# Editing an antibody Fv against nucleoside 2-deoxyribosyltransferase

The target is nucleoside 2-deoxyribosyltransferase from Candidatus Dojkabacteria.

Target sequence: MKIYFAHSTAFDYQEEYYNPIHSASWSKDFELVFPHEHNAGLYDSQGEMRSFDLVVAEVSYPSTGLGIELGWANSIGIPILCIYKKRH

Starting Fv, numbered sequentially along each chain: VH: QVQLQQSGAELVKPGASVKLSCKASGYIFTDFLMYWVKQRPGQGLEWIGEIRPDDGKTNFNEKFKSKATLTVDKSSSTAYMQLSSLTSEDSAVYYCTRTDDKDYWGQGTLVTVSA VL: DIQMTQSPASLSVSVGETVTITCRASENIIKSLAWYQQKQGKSPQLLVYAASNLADGVPSRFSGSGSGTQYSLKINSLQSEDFGSYYCQHYYRKPKTFGGGTKLEIK

Structure prediction before any mutation:
């Protein structure tokens, strides 16, 4: 199972998003794709979208780029799981 | 095309405050964190803290929490750092930098604290 | 806070030599490590991110490696434009501390 972790760049996604996922015991059971860990420059998520089984999206910090990626995933029929930070 | 243009050199007296600016252009200012770095002459780099331009939330290295104040003006795409209660230990070059796939650095602002 | 121990502090070498600079983190930083080059009077410039990925425009004679707590920057066939200072930085969590730096000087 190949999972793409979508997010904006408007927050510390390394500490707040990537690190907790890498530390989770369940993460070892899946192929994880983090767009900003293994790519120089822009990750080609449009070209690779069909290869993912699930998109997990951190939606607390909206951006145009995140919205476009979720639009691509939806149009292809890839399941999208949105996660967000609760407010007080 | 991304540019971070910092304010000019400052010569200030001990005990005063100074406010440094960092004007961003060539990208969407609220899409990235901005952080500040200190470099004393002939010494290494120190991470001061960061600010999220969208809502002004800050995080600091504890060493600088009482020394530095970070703010932004979204309408001018400008980040600010105020340094208070200046001592000779605050004499340094201060950089603003945007992080992500490509790091962009301002040219640095020299602050000299002299009696 | 995560401490970054960088070595050596300085190095005097000739053009054409191969150089290795090391950084040790006080805890596992899971490859959340960058290398910067700083030439005299200039801002730092990113060389490597995520321990091993070269930034755009960086010559292939630079390479980064490592995992866990041990990381290295290697410069093969050193060129005259490579002299200056080098810094590692982790970005695993705040504060995002730098190594003490390595000054690379011409012999």
């Amino acid at each position: 199972m190949k999972i793409y972790f979508a997010h904006s760049t408007a927050f510390d996604y390394q500490e707040e998003y990537y690190n907790p996922i890498h530390s989770a015991s369940w993460s070892k059971d899946f192929e994880l794709v983090f767009p900003h860990e293994h790519n120089a420059g822009l990750y080609d998520s449009q070209g690779e979208m069909r290869s993912f089984d699930l998109v997990v999206a951190e939606v607390s910090y909206p951006s145009t780029g995140l919205g476009i990626e979720l639009g691509w995933a939806n149009s292809i029929g890839i399941p999208i799981l949105c996660i967000y930070k609760k407010r007080h | 095309q991304v540019q971070l243009q910092q304010s000019g050199a400052e010569l200030v007296k001990p005990g005063a405050s100074v406010k440094l600016s960092c004007k961003a252009s060539g990208y969407i200012f609220t899409d990235f964190l901005m952080y500040w770095v200190k470099q004393r002459p002939g010494q290494g780099l120190e991470w001061i803290g960061e600010i999220r331009p969208d809502d002004g939330k800050t995080n600091f290295n504890e060493k600088f929490k009482s020394k530095a104040t970070l703010t932004v003006d979204k309408s001018s795409s400008t980040a600010y750092m105020q340094l208070s209660s200046l001592t000779s230990e605050d004499s340094a070059v201060y950089y603003c930098t945007r992080t992500d796939d490509k790091d962009y650095w301002g040219q640095g602002t020299l602050v000299t604290v002299s009696a | 806070d995560i401490q970054m121990t960088q070595s050596p502090a300085s190095l005097s070498v000739s053009v054409g030599e191969t150089v290795t600079i090391t950084c040790r983190a006080s805890e596992n930083i899971i490859k959340s490590l960058a290398w910067y080059q700083q030439k005299q009077g200039k801002s730092p410039q990113l060389l490597v991110y995520a321990a091993s990925n070269l930034a755009d425009g960086v010559p292939s004679r630079f390479s980064g490696s490592g995992s866990g707590t041990q990381y290295s920057l290697k410069i093969n066939s050193l060129q005259s434009e490579d002299f200056g200072s080098y810094y590692c930085q982790h970005y695993y969590r705040k504060p995002k501390t730098f190594g003490g730096g390595t000054k690379l000087e011409i012999k």

All structures and binding outcomes here are predictions, with no measurements behind them.

## Heavy-chain D31H + D101L + light-chain Y92T + R93K

Does predicted binding rise after these edits?

Result: No, it falls sharply. In the parent, heavy-chain Asp31 hydrogen-bonds through its backbone to target Thr9 and Ala10, and heavy-chain Asp101 bonds to target His36. Light-chain Tyr92 and Arg93 rest against target Asn19 and Glu15, respectively. The variant cannot be placed reliably, so the cause is unclear. The starting design remains the parent.

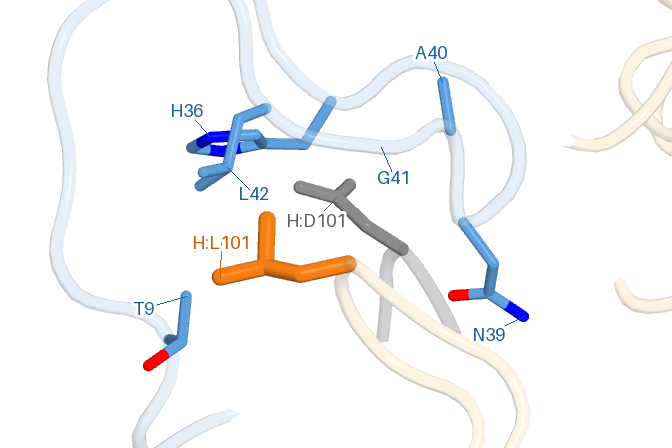
Heavy-chain D101L near target His36, with the old side chain gray, the new one orange and target residues blue. Each close-up shows one of several predicted models, with close polar atoms joined by dashes; some don't hold up in repeat predictions, and the text doesn't count them.

## Heavy-chain F32N + D100T

Is F32N + D100T predicted to strengthen or weaken binding?

Result: Neither; predicted binding stays about the same, and the parent is kept. Heavy-chain Phe32 lies against target Thr9, and heavy-chain Asp100 hydrogen-bonds to target Tyr13 and His36. Their replacements only graze the target, suggesting that those contacts contribute little.

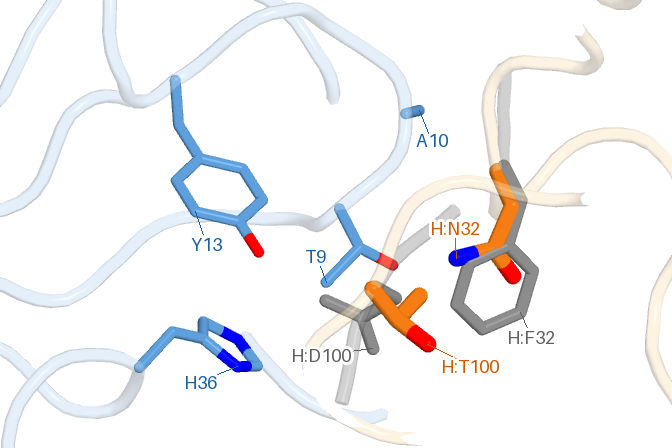
Heavy-chain F32N + D100T with target Thr9, Ala10, Tyr13 and His36.

## Heavy-chain D100G + light-chain S32Q + R93E + K96L

Would this variant be expected to bind better or worse than the parent?

Result: Far worse in the prediction, so it is dropped. The edits remove heavy-chain Asp100, light-chain Ser32's hydrogen bond to target Gln14, and light-chain Lys96's salt bridge with target Asp12. No dependable pose emerges, but losing positive charge beside the acidic target Asp12 and Glu15 is a plausible cost.

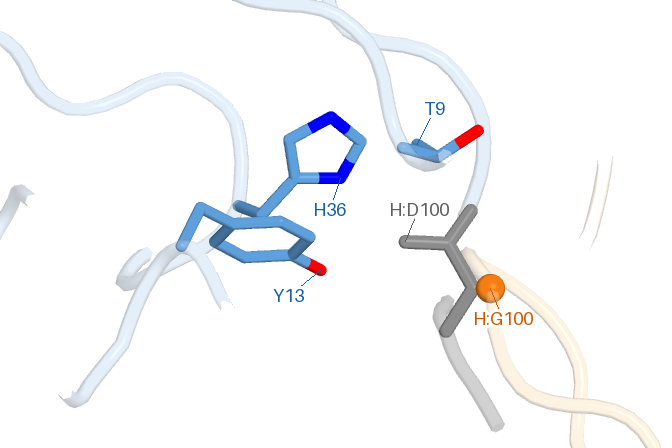
Heavy-chain D100G, overlaid on the parent's pose, with target Thr9, Tyr13 and His36.

## Heavy-chain D31R + D100I + light-chain L54V + R93E

Is this combination likely to improve, impair or maintain binding?

Result: It is predicted to impair binding, and the parent stays. Both heavy-chain aspartates form hydrogen bonds in the parent, while light-chain Leu54 has no consistent contact. Reversing light-chain Arg93's charge might repel target Glu15, though the variant's placement is too uncertain to tell.

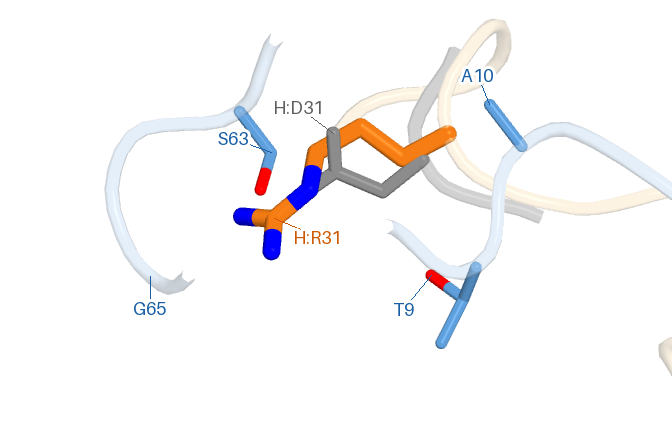
Heavy-chain D31R with target Thr9, Ala10 and Ser63.

## Heavy-chain D31P + E50H + D100N + light-chain Y92Q

Does computed binding rise with this set of edits?

Result: No, it drops steeply, and none is kept. Replacing heavy-chain Glu50 removes a negative charge near target Asp12, which could help, but proline might distort the heavy-chain backbone that bonds to target Thr9 and Ala10. Without a trustworthy pose, neither idea can be checked.

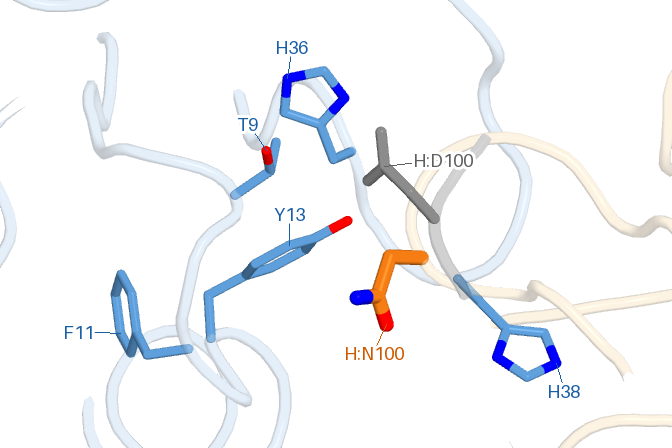
Heavy-chain D100N with target Tyr13, His36 and His38.

## Heavy-chain F32Y + L33K

Is F32Y + L33K expected to strengthen or weaken binding?

Result: It is predicted to weaken binding and is set aside. In the parent, heavy-chain Phe32 touches target Thr9, and heavy-chain Leu33 nestles against target Ala10, Phe11 and Asp12. The new contacts are uncertain, but lysine may suit that partly nonpolar patch less well than leucine.

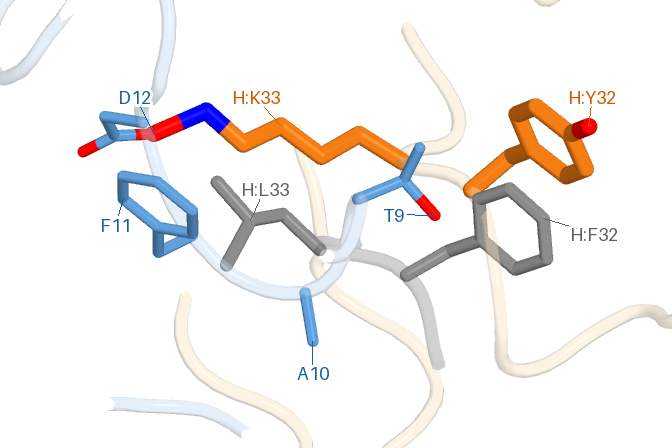
Heavy-chain F32Y + L33K with target Thr9 through Asp12.

## Light-chain Y49N + Y92L

If you ordered Y49N + Y92L, should you expect better or worse binding?

Result: Worse; predicted binding drops, so the parent stands. Light-chain Tyr49 covers target Asn39 and Ala40 and bonds to the Asn39 backbone, whereas the shorter asparagine only brushes target His36 and Glu37. Light-chain Leu92 preserves tyrosine's contacts with target Asn19, making Y49N the likelier cause. Elsewhere, light-chain Ser32 loses target Gln14, and heavy-chain Asp100 loses its bond to target His36.

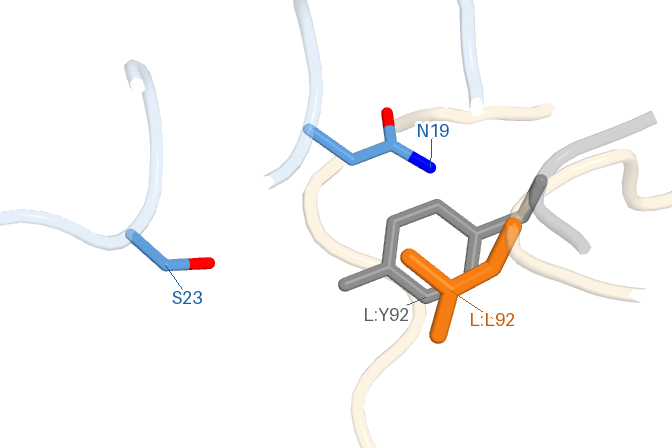
Light-chain Y92L with target Asn19 and Ser23.

## Heavy-chain L33A + light-chain K96E

Would you estimate that L33A + K96E improves, impairs or maintains binding?

Result: It greatly impairs predicted binding and is discarded. With no reliable pose, the explanation is an inference. Alanine probably cannot fill heavy-chain Leu33's place against target Ala10 through Asp12, and glutamate would turn light-chain Lys96's salt bridge with target Asp12 into repulsion.

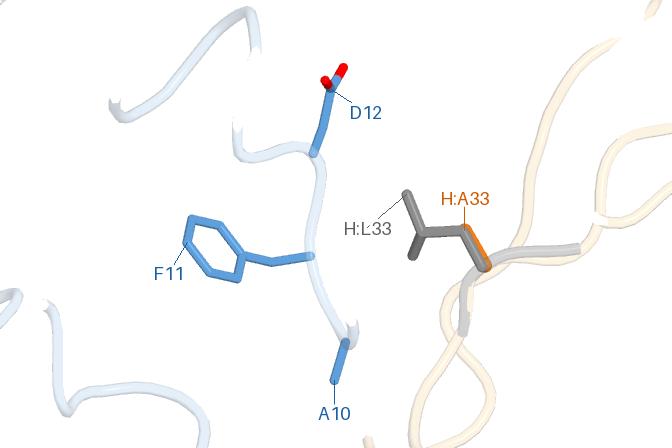
Heavy-chain L33A, overlaid on the parent's pose, with target Ala10, Phe11 and Asp12.

## Heavy-chain D100W + light-chain Y49F

Does modelled binding rise after D100W + Y49F?

Result: No, it stays roughly flat, and the parent is retained. Heavy-chain Trp100 gives up aspartate's bond to target Tyr13, still bonds to His36, and leans on Thr9, His36 and Leu42. Light-chain Phe49 still covers target Asn39 and Ala40 but, lacking a hydroxyl, loses the hydrogen bond. The effects may be small or may cancel.

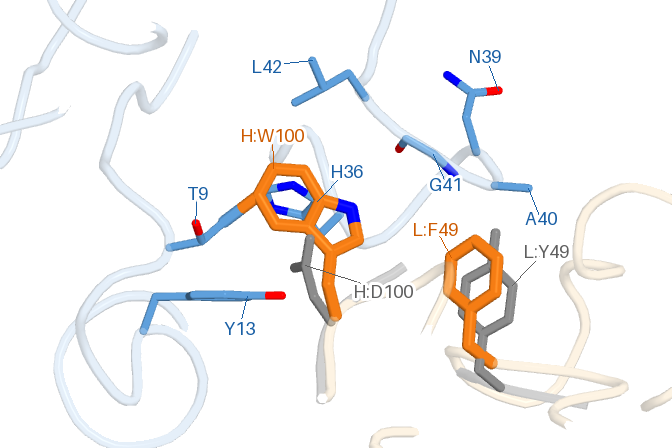
Heavy-chain D100W + light-chain Y49F with target His36, Asn39, Ala40 and Leu42.

## Heavy-chain F32Y + D101T

Is F32Y + D101T predicted to strengthen or weaken binding?

Result: Neither; predicted binding hardly moves, so the parent stays. Heavy-chain Tyr32 meets target Thr9 as phenylalanine does. Heavy-chain Thr101 touches target His36, which loses its hydrogen bonds to heavy-chain positions 100 and 101. Tolerance of F32Y here points to L33K as the likelier problem in that earlier pair.

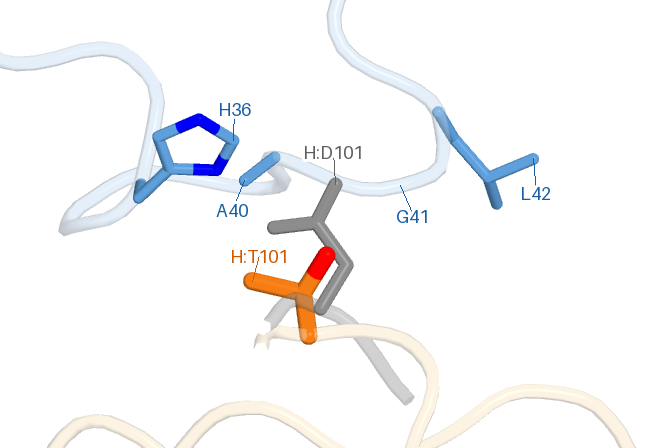
Heavy-chain D101T with target His36 and Leu42.

## Heavy-chain D31E + D54L + D101E + light-chain S32T

Should this variant bind better or worse than the parent?

Result: Better; predicted binding improves, and it becomes the parent. Heavy-chain Glu31 keeps the backbone bonds and, being one carbon longer, also reaches target Ser63 and hydrogen-bonds to the Thr64 backbone. Heavy-chain Leu54 sets a nonpolar side chain against target Tyr61, where aspartate had no lasting contact. Heavy-chain Glu101 keeps the bond to target His36 and adds packing, while light-chain Thr32 touches target Gln14 without serine's hydrogen bond.

Elsewhere, heavy-chain Arg52 gains contact with target Phe11, and light-chain Ile30 and Ala50 with target His38. Heavy-chain Asp100 loses its bond to target His36, and light-chain Tyr91 leaves target Gln14. The wider grip on the target's Tyr61 to Thr64 stretch may explain the gain, but no edit is isolated.

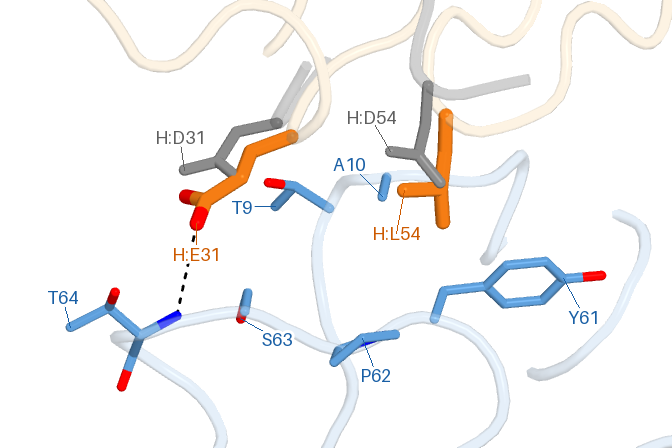
Heavy-chain D31E + D54L with target Tyr61, Ser63 and Thr64.

## Heavy-chain L54Q + T58A

Is L54Q + T58A likely to improve, impair or maintain binding?

Result: It is predicted to improve binding, and both edits pass into the new parent. Heavy-chain Gln54 lies against target Tyr61 as leucine does, and its amide adds a hydrogen bond to the Pro62 backbone. Heavy-chain Arg52 also picks up a bond to target Tyr61. Heavy-chain position 58 has no stable contact before or after, so glutamine is the likelier contributor.

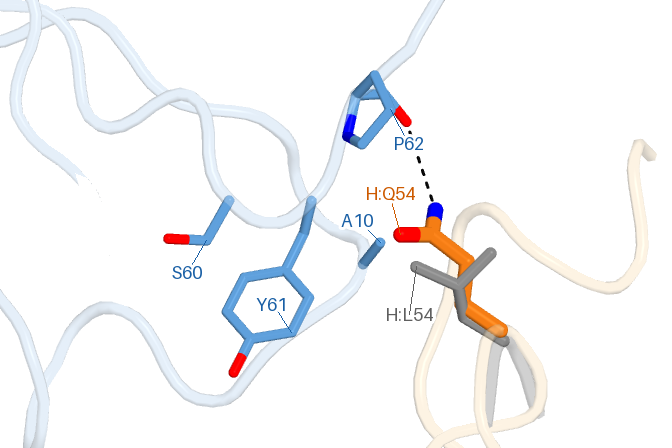
Heavy-chain L54Q with target Tyr61 and Pro62.

## Heavy-chain E31T + R52V

Does predicted binding rise after E31T + R52V?

Result: No, it falls far below that of the parent, which is kept. Heavy-chain Thr31 holds the backbone bonds to target Thr9 and Ala10 but misses Ser63 and Thr64. Heavy-chain Arg52 spans target Ala10, Phe11 and Tyr61 and bonds to Tyr61, whereas valine merely skims Ala10 and Tyr61. Both replacements seem too short.

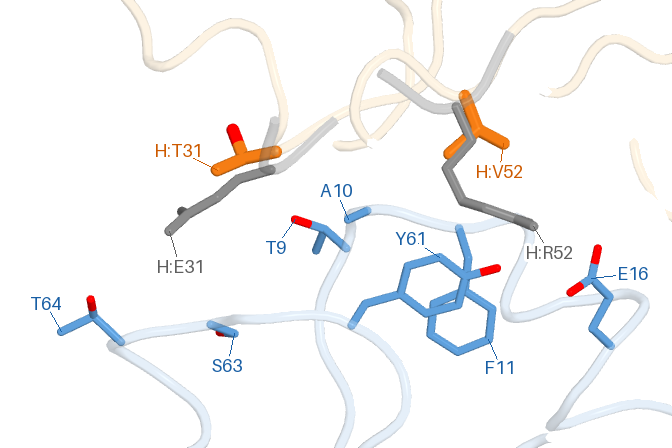
Heavy-chain E31T + R52V with target Phe11, Tyr61, Ser63 and Thr64.

## Heavy-chain E31D + Q54E + T99G + light-chain K31N

Are these edits expected to strengthen or weaken binding?

Result: They are predicted to weaken it and are not adopted. Heavy-chain Asp31 keeps glutamate's charge yet loses target Ser63 and Thr64, suggesting that reach matters. Heavy-chain Glu54 loses target Tyr61 and Pro62, perhaps because it cannot donate glutamine's hydrogen bond. Heavy-chain position 99 has no steady contact either way, and light-chain K31N removes only a faint touch on target His38. Among other shifts, heavy-chain Arg52 leaves target Phe11.

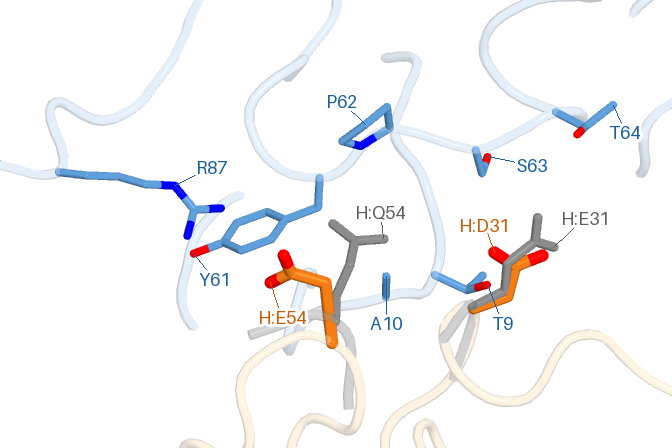
Heavy-chain E31D + Q54E with target Tyr61 through Thr64.

## Heavy-chain L33Y + D55Q + E101D + light-chain Y92L

Before ordering this variant, would you expect better or worse binding?

Result: Much worse; predicted binding drops heavily, and the parent remains. In the parent, heavy-chain Glu101 bonds to target His36, heavy-chain Asp55 scarcely reaches target Tyr61, and light-chain Tyr92 meets target Asn19. Tyrosine may be too bulky for heavy-chain Leu33's place, but no convincing pose confirms this.

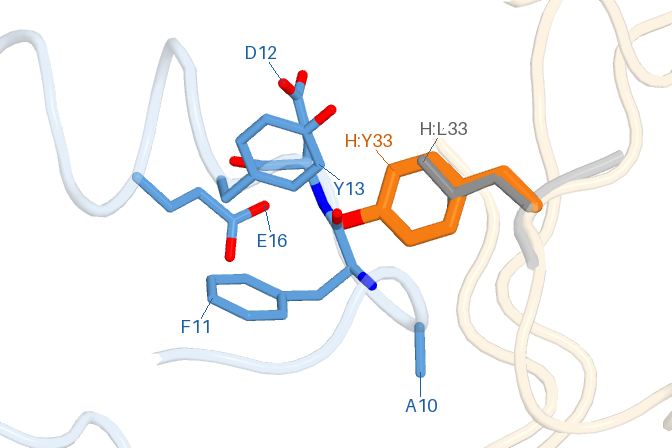
Heavy-chain L33Y, overlaid on the parent's pose, with target Ala10, Phe11 and Asp12.

## Heavy-chain E31L + R52N

Would you estimate that E31L + R52N improves, impairs or maintains binding?

Result: It severely impairs predicted binding and is not kept. The variant's pose is unresolved. Still, leucine cannot form heavy-chain Glu31's side-chain bond to target Thr64, and asparagine probably lacks heavy-chain Arg52's reach across target Ala10, Phe11 and Tyr61.

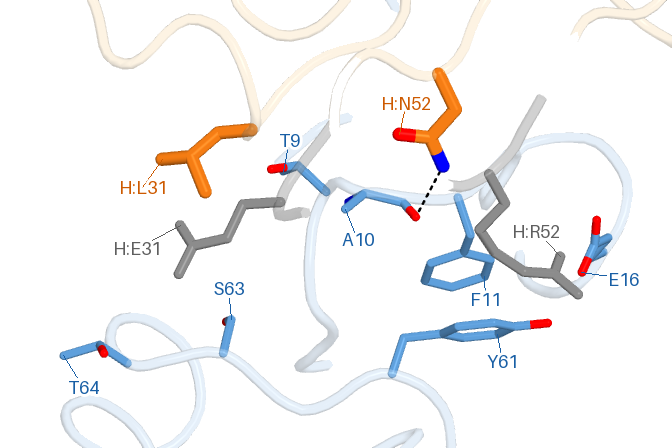
Heavy-chain E31L + R52N with target Ala10, Phe11, Tyr61 and Thr64.

## What this target wants from a binder

The best design carries heavy-chain D31E + D54Q + T58A + D101E + light-chain S32T. It is predicted to bind far better than the start, with moderate confidence in its interface.

Final sequence: VH: QVQLQQSGAELVKPGASVKLSCKASGYIFTEFLMYWVKQRPGQGLEWIGEIRPQDGKANFNEKFKSKATLTVDKSSSTAYMQLSSLTSEDSAVYYCTRTDEKDYWGQGTLVTVSA VL: DIQMTQSPASLSVSVGETVTITCRASENIIKTLAWYQQKQGKSPQLLVYAASNLADGVPSRFSGSGSGTQYSLKINSLQSEDFGSYYCQHYYRKPKTFGGGTKLEIK

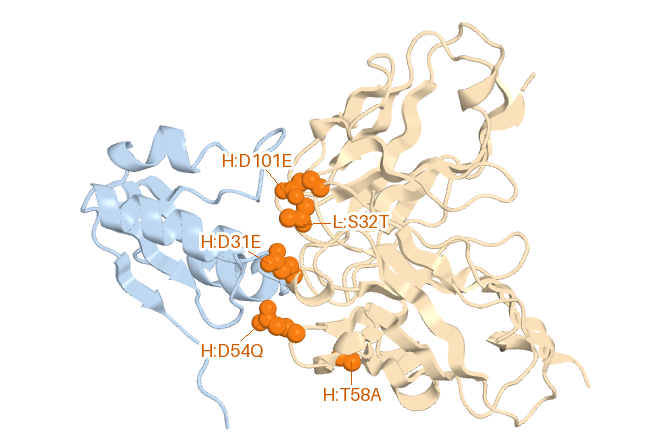
The final complex, with the target pale blue, the binder pale orange and side chains that differ from the start as orange spheres.

The predictions favor long, hydrogen-bonding side chains that reach the target's Tyr61 to Thr64 stretch: heavy-chain Glu31, Arg52 and Gln54. They also favor a medium-sized nonpolar residue, heavy-chain Leu33, against target Ala10 and Phe11. Positive light-chain Arg93, Lys94 and Lys96 complement the acidic patch of target Asp12, Glu15 and Glu16, and an aromatic ring seems preferred at light-chain position 49. Heavy-chain positions 32, 100 and 101 appear more tolerant.

The predictions argue against shortening heavy-chain Glu31 or Arg52, making heavy-chain position 54 acidic, replacing heavy-chain Leu33 with something tiny, charged or bulky, and removing positive charge opposite the acidic patch. Every variant combines edits, so each of these preferences remains an inference.